User: Which surface does this nanobody cover on its target, a universal stress protein from Nitrosopumilaceae?

Target: MGKILVPIDGSPNSVRGLEKAIELARKTDSSITLLHVAMLPPIHVVGHPLDKVKRSLAKKAHKFIKDAEDRCINENIQSTTKLIYGSDPPYDIEQFARKYKHDMIVIGAKGKSTLKRLFLGSVSNYLVQTTKTPVTVIK

Starting nanobody: QLQLVESGGGLVQAGGSLRLSCTASGSVREMGWFRQGPGKEREFVASITVAKGKTYYVDSVKGRFTISRDNAKNTLYLQMNSLKSEDTAVYYCAAYAQDKFSGDNHWGKGTRVTVSS

Here is the predicted structure of the unmutated complex.
Amino acid sequence: MGKILVPIDGSPNSVRGLEKAIELARKTDSSITLLHVAMLPPIHVVGHPLDKVKRSLAKKAHKFIKDAEDRCINENIQSTTKLIYGSDPPYDIEQFARKYKHDMIVIGAKGKSTLKRLFLGSVSNYLVQTTKTPVTVIK
Amino acid sequence: QLQLVESGGGLVQAGGSLRLSCTASGSVREMGWFRQGPGKEREFVASITVAKGKTYYVDSVKGRFTISRDNAKNTLYLQMNSLKSEDTAVYYCAAYAQDKFSGDNHWGKGTRVTVSS
């Protein structure tokens, strides 16, 4: 049984990535880790403390996290959810996958910002180019 | 778990110079200096990003303070020139620790700077 890391942000491409990860998890008898990286602002903007900002970010993520969890439950896929707070989601995802020894990352081609329809998202581009963890990009 | 250790504070005459240092025990993406003067709230002074070295300063220190890093030593510096009495404060090193995932600012214990007239 393997562990598949699925970054999510509520975007349509993120949802497509999860659907394919569920299909792969069923075929390989793997579990899914649902990962959301909540983006903190630069240090000079927020100062101290960050608790209110973190609570607001968690609240904004609540619905799409719940939807992703329910999707795994409905398909009888074992899942674990992690909300982390970072400053560089591509790097944070790579570090998380290495630290918790995931066998594969399955990620949509674009994230929540879809204004640049002509290019791959910065997260998927970074992961394909830099991580030693196998990456499957879903378009 | 990320530890930040400041040094270099002290007593200095107005117009003088002082260099603060802060060494981090682990990986960071951004570091900065904040200060808290007597009876005042902690305020931002300067910051630098590790990857690109981009710097930011509060207006009151521009042209007088220079922030820099030695990446090999994981050490942050603040060169403070033309010091004024209003620069008197406890100076705190702050950092985002990129490998912790909690997203909290990490703080040192502070180093005191006193500028005498």

Reply: The modelled site spans loop and helix from target L40 to K54, a strand from K82 to G86, and the loop and helix that follow, through Y100. Numbering is sequential along each chain, with no antibody scheme. All structures and binding changes here are computed rather than measured.

User: What about the binder replacements R to Y at position 29, Q to Y at 98 and S to D at 102?

Reply: The start has no reliable placement on the target, so the old contacts are unknown. This variant ranks worse. Its placement is also uncertain, leaving no structural explanation, and the start remains the working design.

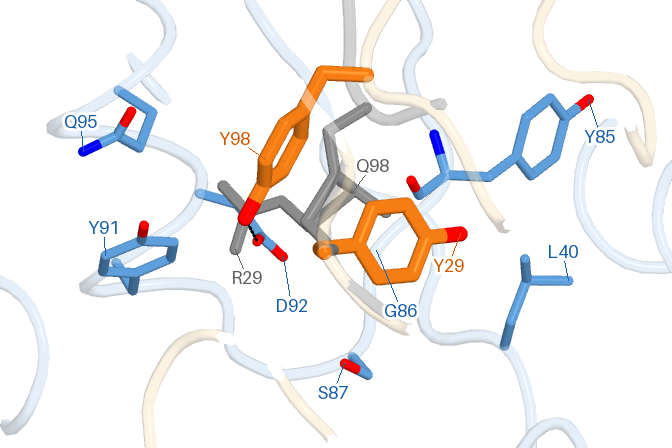
R to Y at 29 and Q to Y at 98 near target Y85 and Y91, with the old binder overlaid on the new pose, old side chains gray, new ones orange and target residues blue. Here and below, any dashes link polar atoms that lie close in one sampled model; the description keeps to bonds found in a majority of the models.

User: And N to M at position 105?

Reply: N105 has no assignable partners. The replacement is predicted to be beneficial and enters the working design. M105 rests against target V46, which probably suits a nonpolar chain better than an amide.

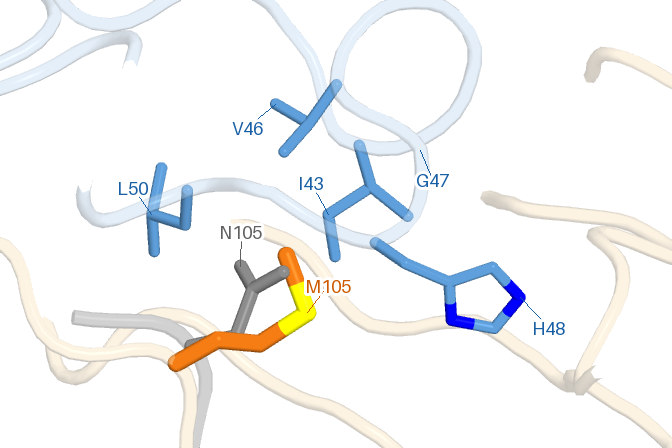
N to M at 105, near target I43, V46 and L50.

User: What does K to L at position 100 do?

Reply: Binder K100 only grazes target Y85. Predicted binding is far stronger with leucine, which is kept. It lies against target L40 and G86, plausibly burying nonpolar surface. Elsewhere, binder R29 meets target Y91, binder Y96 meets target P42, and binder D99 forms a salt bridge with target K99.

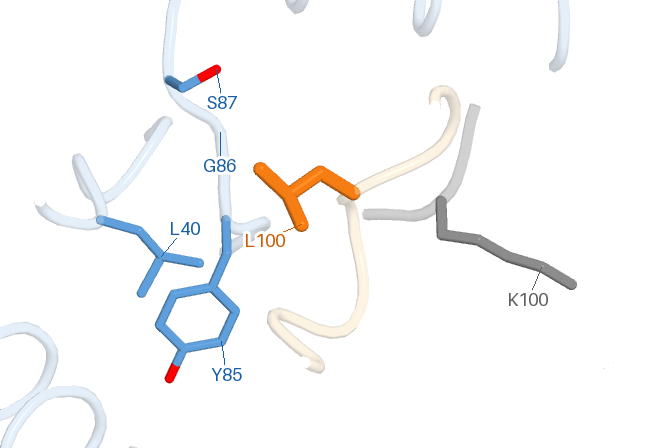
K to L at 100, near target L40, Y85 and G86.

User: And F to V at position 101?

Reply: F101 nestles among target I84, Q95, F96 and Y100, its backbone hydrogen-bonded to that of Y85. The variant ranks far worse. Valine reaches only I84, apparently too short to fill this pocket. Binder Q98 and L100 also lose target Y91 and L40, respectively.

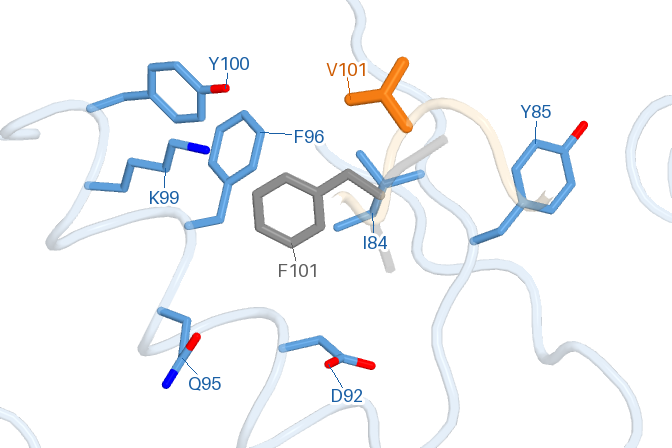
F to V at 101, near target I84, F96 and Y100.

User: How about E to Y at position 30, L to T at 100 and D to L at 104?

Reply: E30 contacts target P42 and I43, hydrogen-bonding to the latter's backbone. L100 touches target L40 and G86, and D104 pairs with target K54. Predicted binding is far weaker, with no dependable pose. Losing those interactions may be responsible, but no single replacement can be blamed.

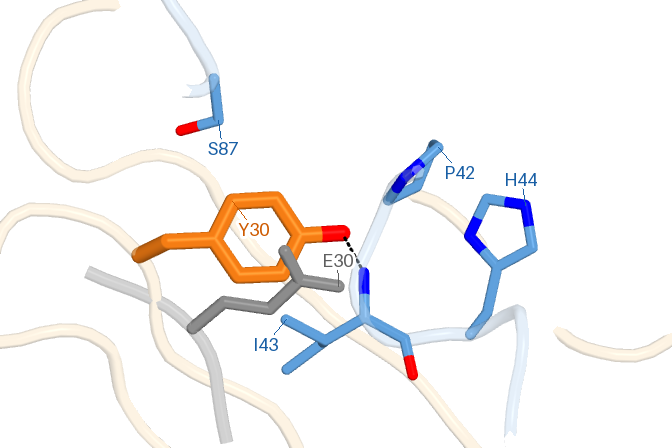
E to Y at 30, near target P42, I43 and H44.

User: What about F to Y at position 101?

Reply: F101 still occupies the pocket beside target I84. Tyrosine is predicted to be deleterious. It keeps target I84, F96 and the Y85 bond and adds a hydrogen bond to the F96 backbone, but loses Q95 and Y100. Binder R29 also leaves target Y91. Accommodating the hydroxyl may shift the ring.

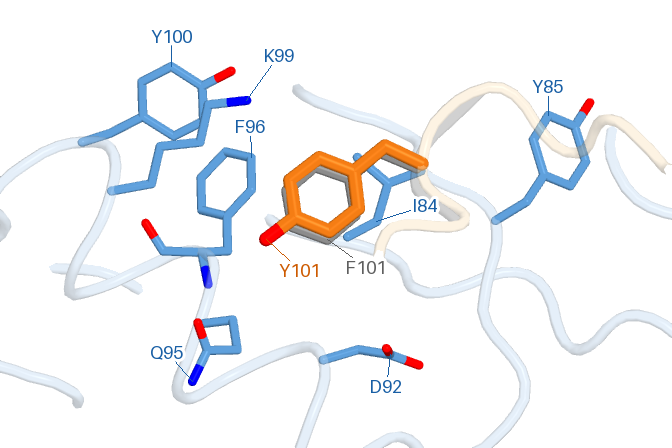
F to Y at 101, near target I84, Q95 and F96.

User: And G to L at position 32?

Reply: G32 just brushes target I43. This variant ranks far worse and cannot be placed reliably. Glycine probably leaves room for I43 that leucine takes away.

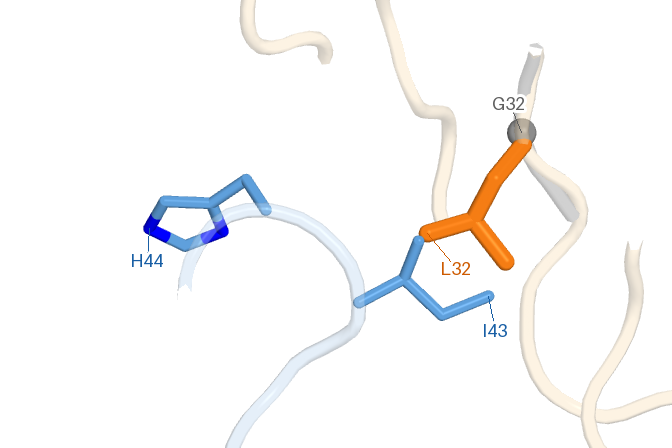
G to L at 32, overlaid on the earlier design's pose near target I43 and H44.

User: What happens with A to R at position 51, L to F at 100 and S to D at 102?

Reply: A51 has no consistent partner, L100 touches target L40 and G86, and the S102 backbone hydrogen-bonds to target K54. The variant ranks better and becomes the working design.

Binder F100 takes over the pocket of target I84, Q95, F96 and Y100, along with the Y85 backbone bond, while binder F101 now lies against target K82 and I84. Binder R51 and K52 form salt bridges with target D88, and R51 touches target Y91. D102 merely skims target Y85. Binder R29 trades target S87 and Y91 for the Y85 backbone, and binder Y96 trades target P42 for L50. Seating both phenylalanines may help, though the replacements' effects are not separated here.

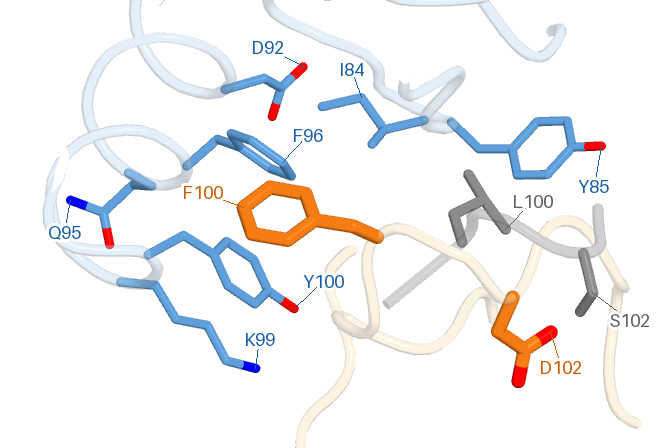
L to F at 100 and S to D at 102 near target I84, Y85 and F96, with the old binder overlaid on the new pose.

User: What about F to T at position 100?

Reply: Binder F100 fills that pocket and bonds to target Y85. Threonine is predicted to weaken binding greatly. It only grazes target K99, probably being too small and polar for the pocket. Binder F101 gains target Q95 and the Y85 bond but loses K82. The binder's D99 backbone bonds to target K99, while its K52 loses target D88.

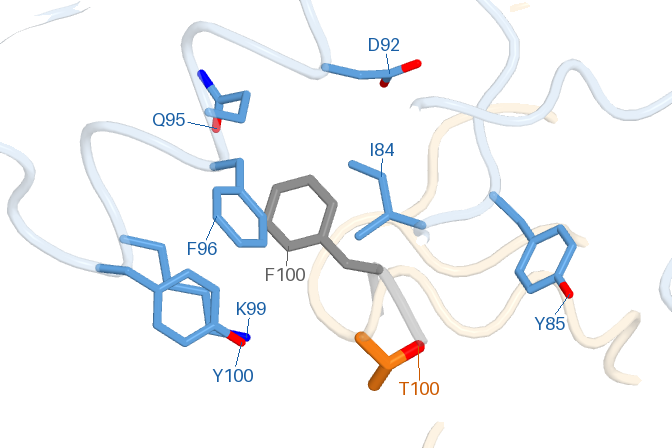
F to T at 100, near target I84, F96 and K99.

User: And R to Y at position 29, D to S at 102 and M to I at 105?

Reply: R29 bonds to the backbone of target Y85, D102 skims that residue, and M105 contacts target I43 and V46. Predicted binding is weaker. Y29 keeps the bond and adds target G86, S87 and D92, the S102 backbone bonds to target K54, and I105 keeps methionine's partners. However, binder F44 and S47 lose target I43, and binder K52 loses target D88, which may outweigh the gains.

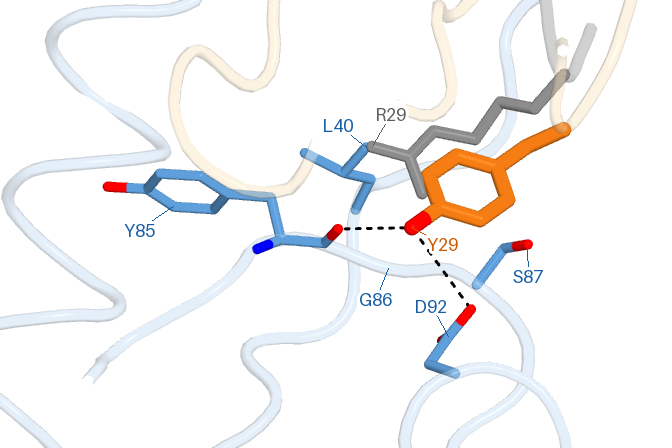
R to Y at 29, near target Y85, S87 and D92.

User: How about S to Q at position 47, R to Y at 51 and G to W at 103?

Reply: S47 touches target I43, R51 engages target D88 and Y91, and G103 brushes target L40, L50, K54 and Y85. The variant ranks far worse. Yet Q47 hydrogen-bonds to target I43 and H44, Y51 bonds to target Y126, and W103 spreads across target A38, L40, K54 and L83 to Y85. These gains do not explain the result, though tryptophan may crowd the binder's loop.

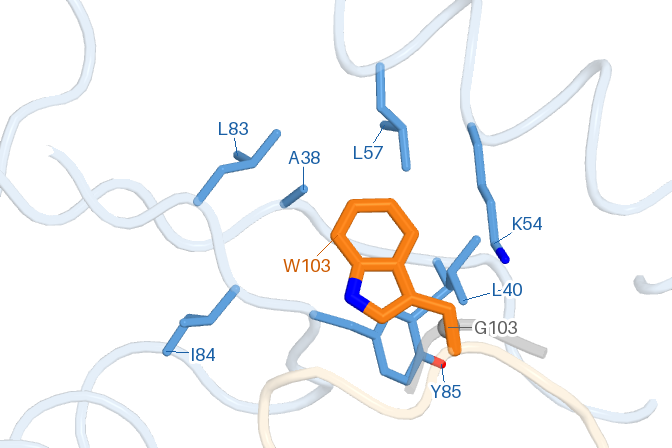
G to W at 103, near target L40, K54 and Y85.

User: What about R to Y at position 29, Q to Y at 98 and M to E at 105?

Reply: R29 bonds to target Y85, Q98 grazes target Y91, and M105 covers target I43 and V46. The combination is predicted to be strongly deleterious, and its pose is uncertain. A charge against that nonpolar patch is one possible cause.

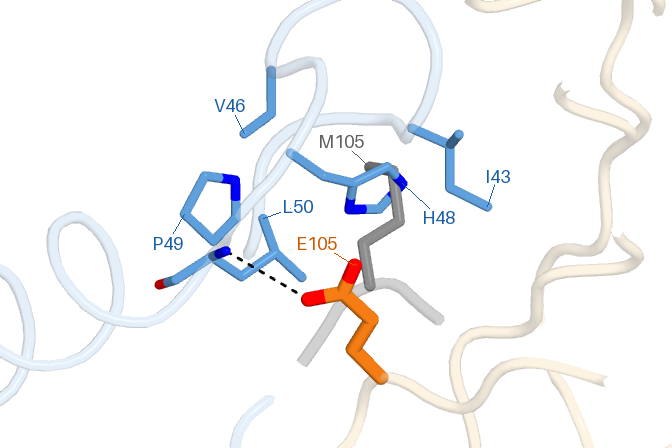
M to E at 105, near target I43, V46 and L50.

User: And Y to R at position 56, F to A at 101 and D to E at 102?

Reply: Y56 touches target H44, F101 lies against target K82 and I84, and D102 skims target Y85. Predicted binding is much weaker. R56 retains H44, but A101 and E102 only brush Y85. Binder E30 loses target P42, and binder F44 and S47 lose target I43. Removing the ring at 101 plausibly contributes.

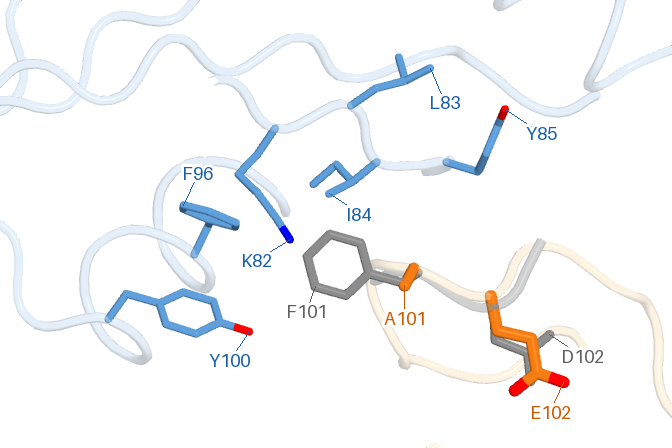
F to A at 101 and D to E at 102, near target K82, I84 and Y85.

User: What happens with E to D at position 30, F to Y at 101 and M to E at 105?

Reply: E30 holds target P42 and I43, F101 meets target K82 and I84, and M105 covers target I43 and V46. This variant ranks worse. D30 keeps only I43, without the backbone bond, and Y101 keeps only I84. E105 touches target V46 and L50. Binder W107 gains V46, but binder F34, F44 and S47 all lose target I43, suggesting a looser grip on that residue.

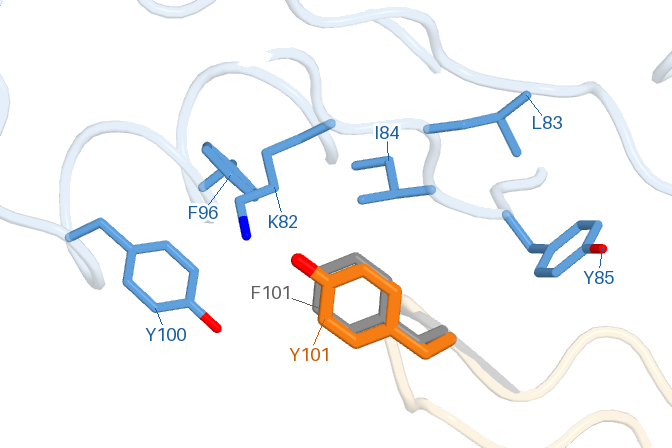
F to Y at 101, near target K82 and I84.

User: And F to I at position 100?

Reply: Binder F100 contacts target I84, Q95, F96 and Y100. Isoleucine is predicted to weaken binding. It retains target I84, F96 and the Y85 backbone bond, but seems to fill the pocket less fully than a ring. Binder Y96 also loses target L50, and binder F101 loses target K82.

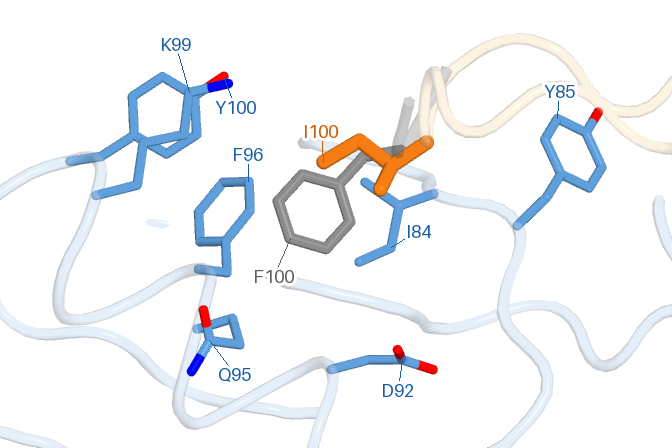
F to I at 100, near target I84, F96 and Y100.

User: What does G to Y at position 103 do?

Reply: G103 lightly touches target L40, L50, K54 and Y85. Predicted binding is far weaker. Tyrosine presses against L40 and Y85, while binder F101 loses target K82. The loop probably needs glycine's small size or backbone freedom.

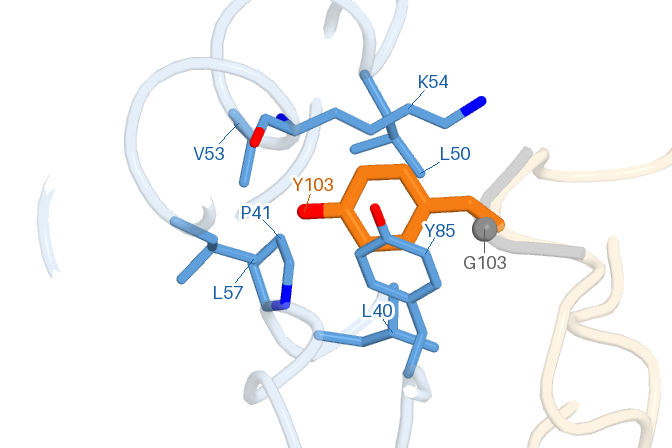
G to Y at 103, near target L40, K54 and Y85.

User: And R to G at position 51?

Reply: R51 forms a salt bridge with target D88 and rests on target Y91. The replacement is predicted to be neutral, and the working design keeps arginine. Glycine makes no lasting contact, and binder K52 also loses D88. These bridges may be too exposed to water to contribute much, which suggests that the earlier gain comes from position 100, position 102 or both.

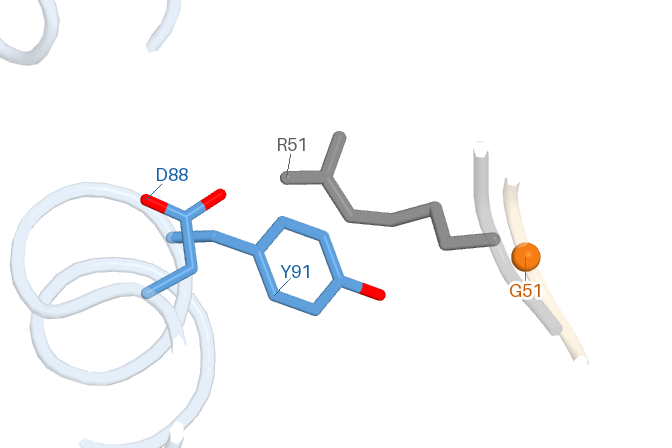
R to G at 51, near target D88 and Y91.

User: Which design ranks best overall?

Reply: The working design, which ranks far better than the start and has a confidently predicted interface. It carries A to R at position 51, K to F at 100, S to D at 102 and N to M at 105.

Its sequence: QLQLVESGGGLVQAGGSLRLSCTASGSVREMGWFRQGPGKEREFVASITVRKGKTYYVDSVKGRFTISRDNAKNTLYLQMNSLKSEDTAVYYCAAYAQDFFDGDMHWGKGTRVTVSS

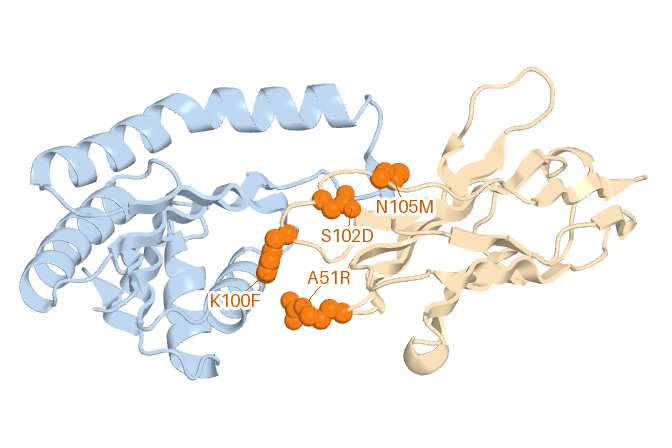
The whole final complex, with the target pale blue, the binder pale orange and side chains that differ from the start as orange spheres.

User: What does this target want from a binder?

Reply: The predictions favor phenylalanine at binder position 100, filling the pocket of target I84, Q95, F96 and Y100 while its backbone pairs with Y85. They also favor a neighboring phenylalanine at 101 and nonpolar methionine at 105, against target I43 and V46.

Binder E30, F34, F44, S47 and Y96 surround target I43, and binder D104 pairs with target K54. These look worth preserving, although no variant tests them singly. The salt bridges to target D88 appear dispensable.

The predictions disfavor bulk in place of the glycines at 32 and 103, and smaller or more polar residues in the pocket. Negative charge at 105 also looks unfavorable, though that evidence comes only from combined replacements.